Side chain changes in a minibinder against YafQ

The starting design is a minibinder of 71 residues that lays its first and third helices against a lysine-rich, largely helical stretch of the bacterial mRNA interferase YafQ.

Target sequence: MLKPIYTRQFAKDLKKMQKPGKSPKKIKNIMDDLVNEIPLDVKHRDHKLIGYYKGRRECHVEADWLLIYKATEKEIIFERTGTHSDLFD

Starting design: NDPDANLTDRDLILLVKVAMIMVDILEENPKISRKDFKAKVAEITRGHSKALQRLAMSSSDYVYDEVKAEQ

All structures and outcomes here are computed predictions, and none has been tested by experiment.

Along binder helix 1, Asp9, Asp24 and Glu27 form salt bridges with target Arg8, Lys28 and Lys25, respectively. Between them, binder Val16 sits against target Tyr6, Phe10, Ala11 and Leu14. Helix 3 follows the target loop from Gln18 to Ser23 and covers the neighbouring Pro24. Each round makes a change to the best design so far and is judged against it.

Q: What does D9M, a swap of aspartate for methionine in helix 1, do?

A: It brings a large predicted loss. Asp9 forms a salt bridge with target Arg8, which neutral methionine cannot do. That is a plausible cause, but the variant cannot be placed reliably on the target, so its contacts are unknown.

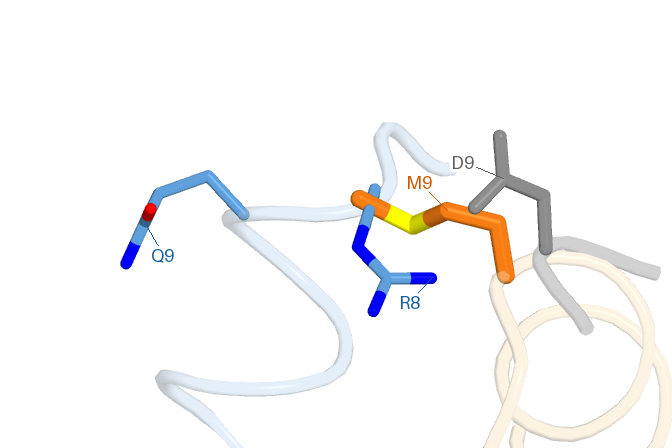
D9M is laid onto the earlier design's pose, with the old side chain gray, the new one orange, and target Arg8 and Gln9 blue. Dashes in these pictures mark polar contacts in a single prediction; the discussion ignores those that don't recur across predictions.

Q: How does Y62W, which enlarges an aromatic ring in helix 3, fare?

A: It scores far above the start and is carried forward. Like tyrosine, tryptophan rests against target Gln18 and Pro24 and hydrogen bonds to the backbone of Lys22. Contact with target Lys19 goes, as does the packing of binder Met20 against target Met31 and binder Glu70 against target Ser23. The broader ring may fit the loop better, though the contacts alone do not explain the gain.

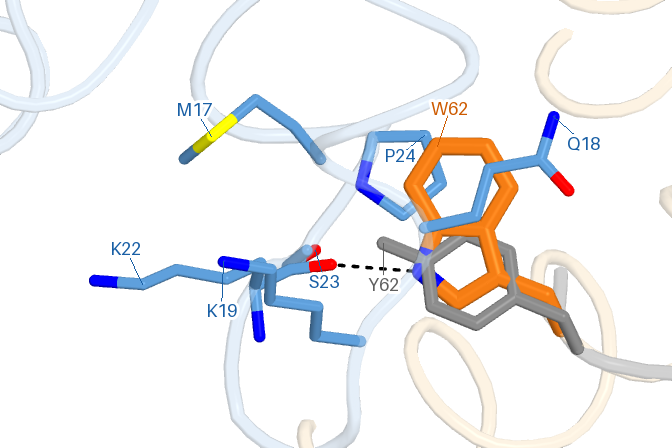
Y62W is shown with target Met17, Gln18, Lys19, Lys22, Ser23 and Pro24.

Q: What about V16M, a longer hydrophobic side chain midway along helix 1?

A: Computed binding goes down sharply. Methionine keeps valine's contacts with target Tyr6, Ala11 and Leu14 but loses Phe10, while binder Leu15 comes against target Lys15. This patch probably suits a compact, branched side chain better than a long, flexible one.

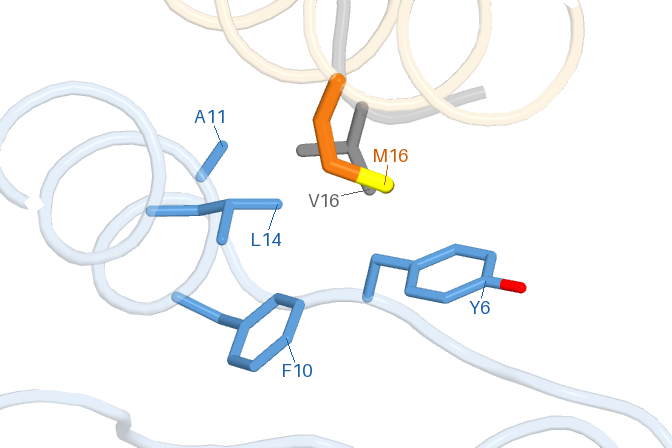
V16M appears beside target Tyr6, Phe10, Ala11 and Leu14.

Q: I21R puts a positive charge on helix 1. What follows?

A: The prediction is essentially unchanged. Neither isoleucine nor arginine makes lasting contact with the target, which probably explains why such different chemistry is tolerated.

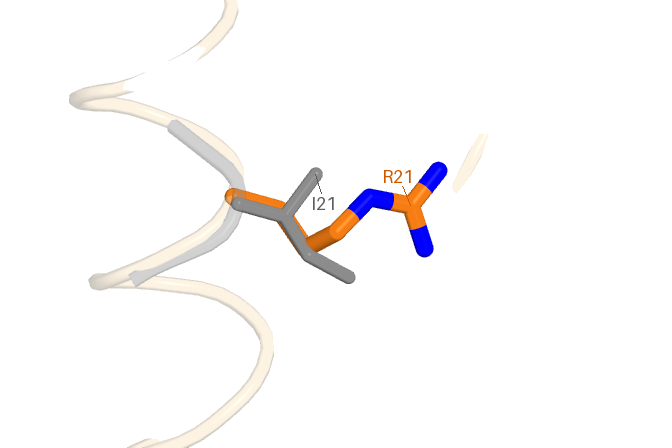
I21R is shown with no target residue near enough to draw.

Q: Where does S59Q, a longer polar side chain in helix 3, land?

A: It comes out about level, so Ser59 stays. Serine hydrogen bonds to target Gln18, whereas glutamine simply lies against it. One kind of contact seems to make up for the other.

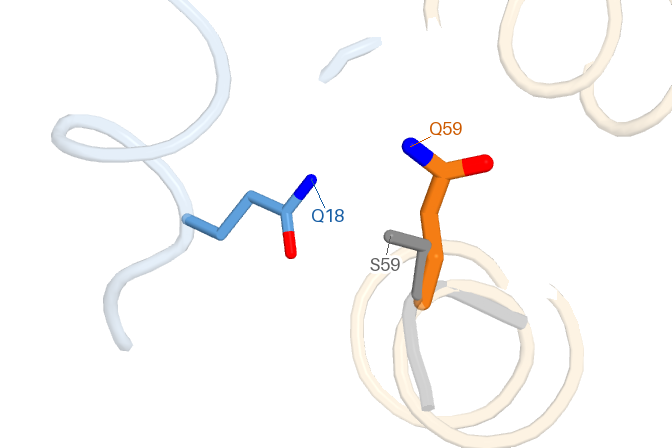
S59Q is drawn next to target Gln18.

Q: What happens with I13S, which makes a helix 1 position small and polar?

A: It is predicted to weaken binding. Ile13 grazes target Tyr6, Thr7, Arg8 and Ala11, while serine brushes only Tyr6. The neighbours shift too: binder Asp4 and Leu7 gain backbone hydrogen bonds with target Arg8, binder Asp9 loses its packing there, and binder Leu12 moves from target Lys12 to Ala11. Isoleucine may help seat this end of the helix despite its light touch.

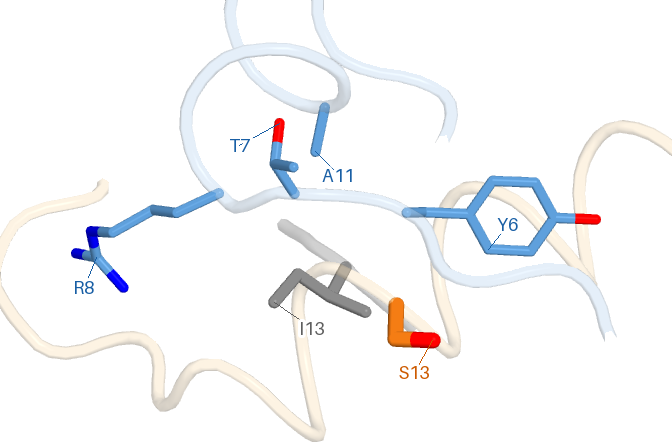
I13S is shown with target Tyr6, Thr7, Arg8 and Ala11.

Q: And L12M, one position earlier?

A: Computed binding holds steady, and Leu12 stays. In the best design so far, leucine leans on target Lys12, and methionine reaches Arg8 and Ala11 as well. Touching more residues does not necessarily improve a design.

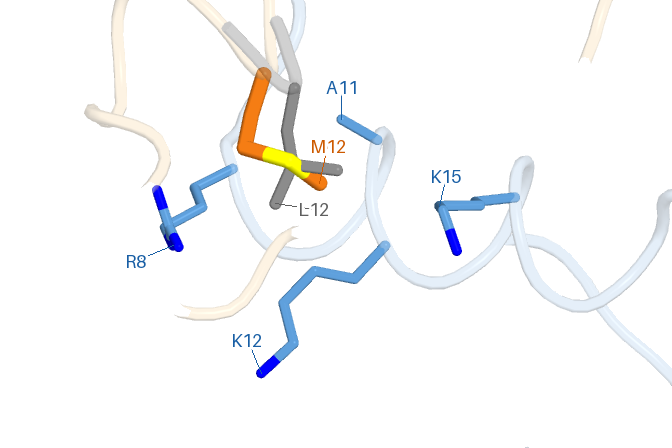
L12M appears among target Arg8, Ala11, Lys12 and Lys15.

Q: D24E lengthens an acid in helix 1 by one carbon. How does it compare?

A: It scores about the same and is not kept. Aspartate forms a salt bridge with target Lys28, while glutamate rests against that lysine without one. Keeping a negative charge nearby may be enough.

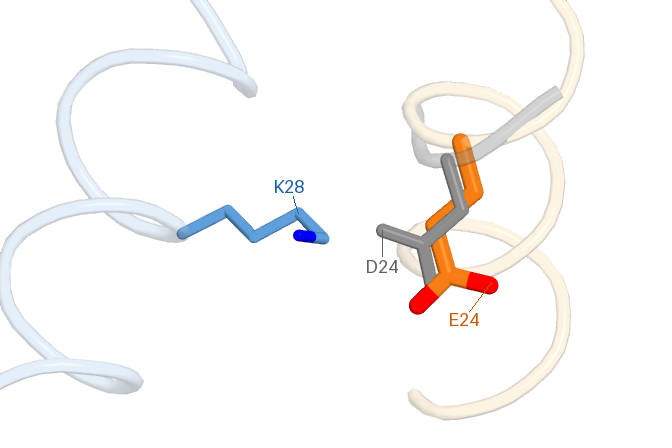
D24E is drawn beside target Lys28.

Q: What does an acid do at binder position 13, as I13E?

A: It comes out behind in the prediction. Of isoleucine's light contacts, glutamate retains only target Tyr6, and it forms no salt bridge with nearby Arg8. As with serine, binder Asp9 loses its packing against target Arg8, and binder Leu12 shifts from target Lys12 to Ala11. Together, the two polar replacements suggest a preference for hydrophobic bulk here.

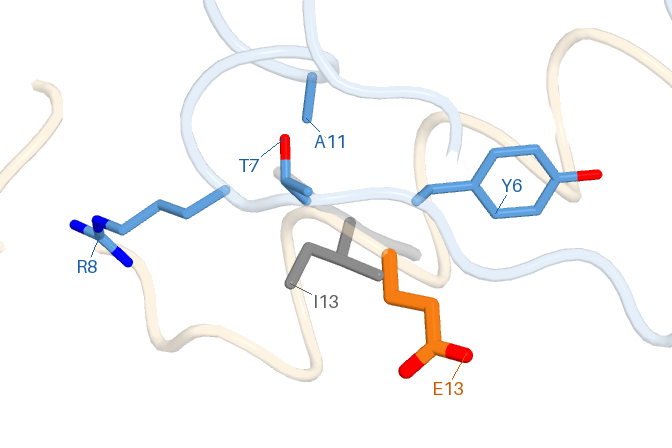
I13E is shown with target Tyr6, Thr7, Arg8 and Ala11.

Q: How does the design respond to an aromatic ring in place of an acid, D24Y?

A: The result is a predicted loss. The salt bridge with target Lys28 gives way to a glancing contact, and binder Glu27 switches its own bridge from target Lys25 to Lys28. Since glutamate is tolerated at position 24, the likely cost is the missing charge, which leaves Glu27 to serve both lysines.

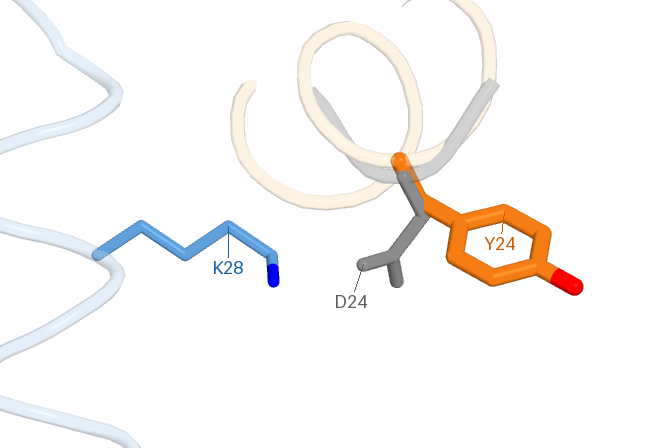
D24Y appears next to target Lys28.

Q: What does D9M do now that the binder carries Trp62?

A: It scores far below the best design so far. This time the model shows methionine lying against target Arg8, as aspartate does, but without the salt bridge. Binder Met20 also regains target Met31. Because the packing against Arg8 survives, the charge pairing appears to be what matters.

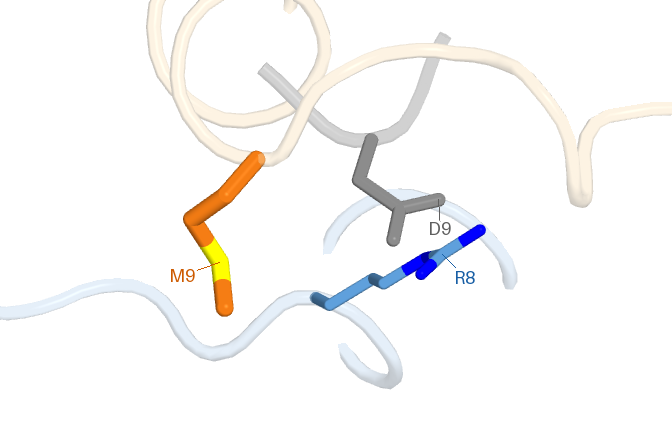
D9M is drawn beside target Arg8.

Q: W62S puts serine in place of the helix 3 tryptophan. What is the effect?

A: Computed binding drops steeply. Serine only skims target Gln18, giving up both Pro24 and the hydrogen bond to the backbone of Lys22. Binder Glu66 loses target Pro24 too, although binder Met20 recovers target Met31. Tyrosine and tryptophan can each cover the loop while reaching its backbone, and serine is presumably too short for either job.

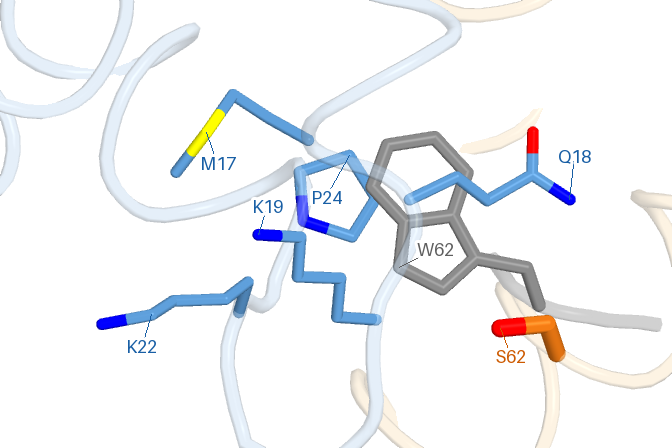
W62S is shown with target Met17, Gln18, Lys19, Lys22 and Pro24.

Q: What comes of A19I, a bulkier hydrophobic residue in helix 1?

A: It gives a predicted gain and joins Y62W in the best design so far. Alanine has no stable contact with the target, while isoleucine just reaches target Leu14, Gln18 and Pro24. Binder Met20 again meets target Met31, but that also happens in losing variants. The likelier explanation is that isoleucine fills a gap between the proteins.

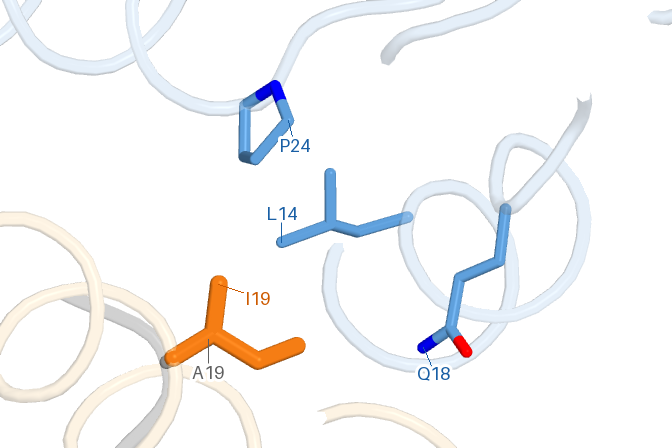
A19I appears with target Leu14, Gln18 and Pro24.

Q: How about V67Y, a large ring toward the end of helix 3?

A: There is no clear change in the prediction, so Val67 remains. Valine lightly touches target Pro24 and Lys25, and tyrosine brushes only Lys25. Binder Asp4 loses its salt bridge with target Lys15, and binder Glu27 its packing against target Lys25, at no evident net cost.

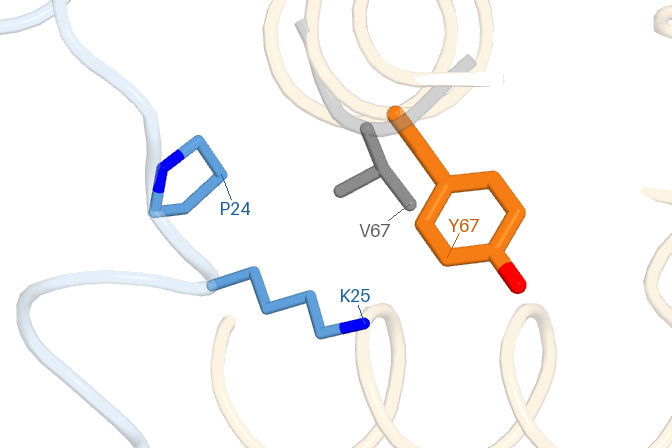
V67Y is drawn near target Pro24 and Lys25.

Q: E27Q turns a helix 1 acid into its neutral amide. Where does it rank?

A: It scores about even and is not carried forward. Glutamate lies along target Lys25 and forms a salt bridge with it, whereas glutamine makes only faint contact with target Lys25, Lys28 and Asn29. This bridge seems dispensable, perhaps because water competes well for charges at the edge of an interface.

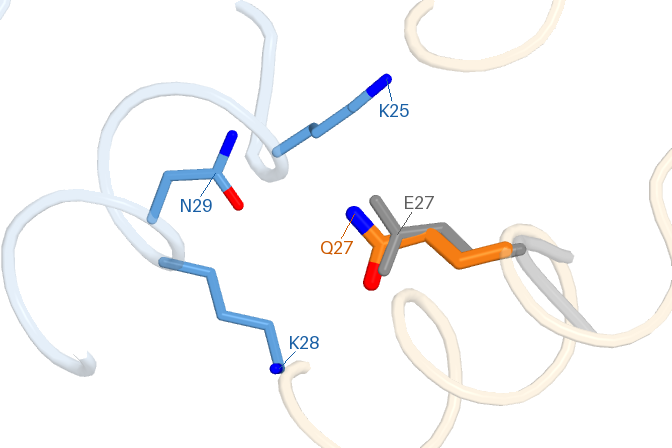
E27Q is shown with target Lys25, Lys28 and Asn29.

Q: What happens when L15W brings a tryptophan into helix 1?

A: It is predicted to strengthen binding, and it is kept. Leucine only grazes target Lys15, while tryptophan settles against target Leu14, Lys15 and Gln18. Lysine and glutamine have nonpolar stems beneath their polar tips, and the flat ring probably gains by covering these along with the target's leucine.

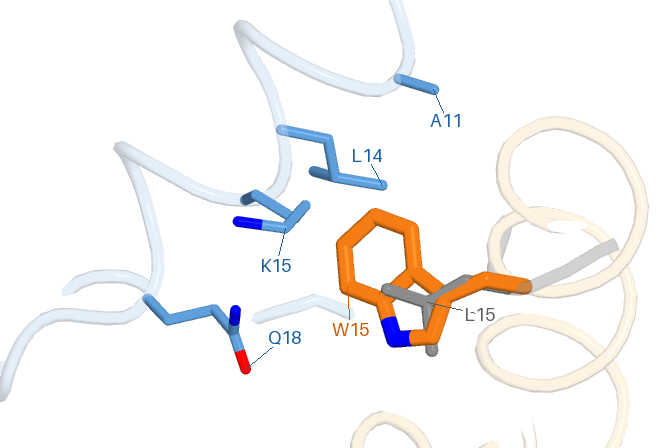
L15W appears beside target Ala11, Leu14, Lys15 and Gln18.

Q: With Trp15 and Ile19 in the binder, how does D24E fare?

A: The prediction again stays about level, and Asp24 remains. Glutamate trades the salt bridge with target Lys28 for simple packing, and binder Glu27 moves its bridge from target Lys25 to Lys28. The same switch accompanies D24Y, which suggests that the switch alone does not account for the loss in that round.

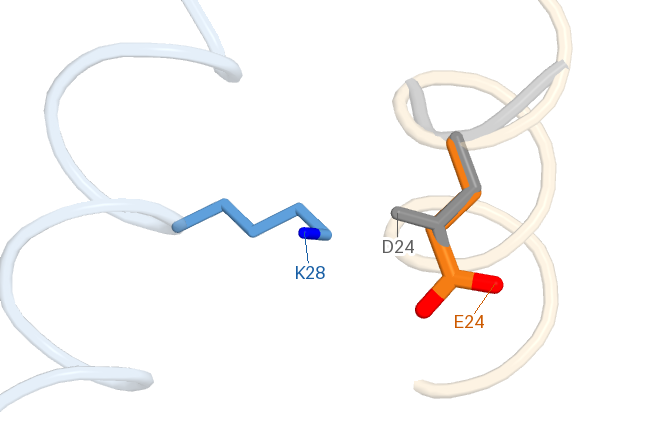
D24E is shown next to target Lys28.

Q: What does E70S, a shorter, uncharged residue near the end of helix 3, do?

A: Computed binding hardly moves, so Glu70 stays. Glutamate hydrogen bonds to target Ser23 and lies against Ser23, Lys25 and Lys26, while serine keeps just a trace of contact with Lys25. Chain ends are often mobile, which may be why these contacts add so little.

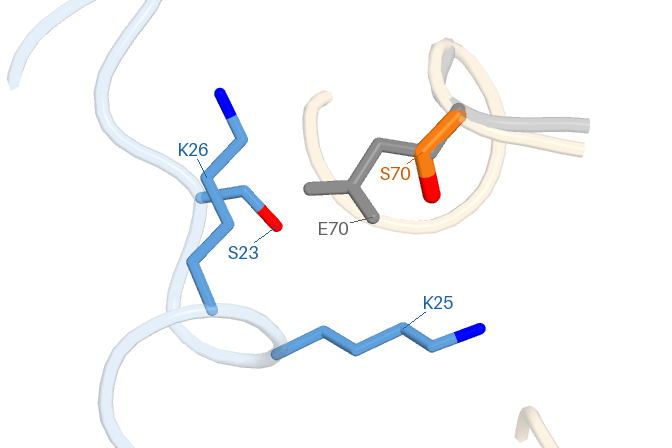
E70S is drawn with target Ser23, Lys25 and Lys26.

The best design overall is L15W+A19I+Y62W. It scores far above the start, and its interface is predicted with confidence.

Final sequence: NDPDANLTDRDLILWVKVIMIMVDILEENPKISRKDFKAKVAEITRGHSKALQRLAMSSSDWVYDEVKAEQ

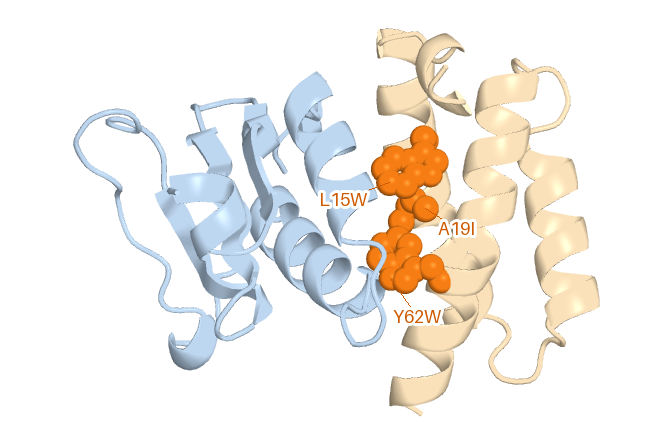
The whole final complex shows the target in pale blue and the binder in pale orange, with the side chains of L15W+A19I+Y62W as orange spheres.

For this target, the predictions favor a closely fitted hydrophobic centre with acids on either side. In the binder's centre, they favor tryptophan at 62 to cover target Gln18 and Pro24 and hydrogen bond to the loop backbone, and tryptophan at 15 to lie across target Leu14, Lys15 and Gln18. Isoleucine is preferred at 13 and 19, even though both touch the target lightly, and compact valine at 16 suits the patch around target Phe10. Binder Lys17, Met20, Val23, Leu55, Val63 and Glu66 also line the modelled interface, but no round tests them.

Among the binder's acids, the predictions depend most on Asp9, opposite target Arg8, and then on either aspartate or glutamate at 24, opposite target Lys28. Binder positions 12, 21, 27, 59, 67 and 70 each tolerate the replacement tried. The changes to avoid, as far as computed binding goes, are replacing the acid at 9 or 24 with an uncharged residue, lengthening Val16 to methionine, making position 13 polar, and shrinking the ring at 62 to a small side chain.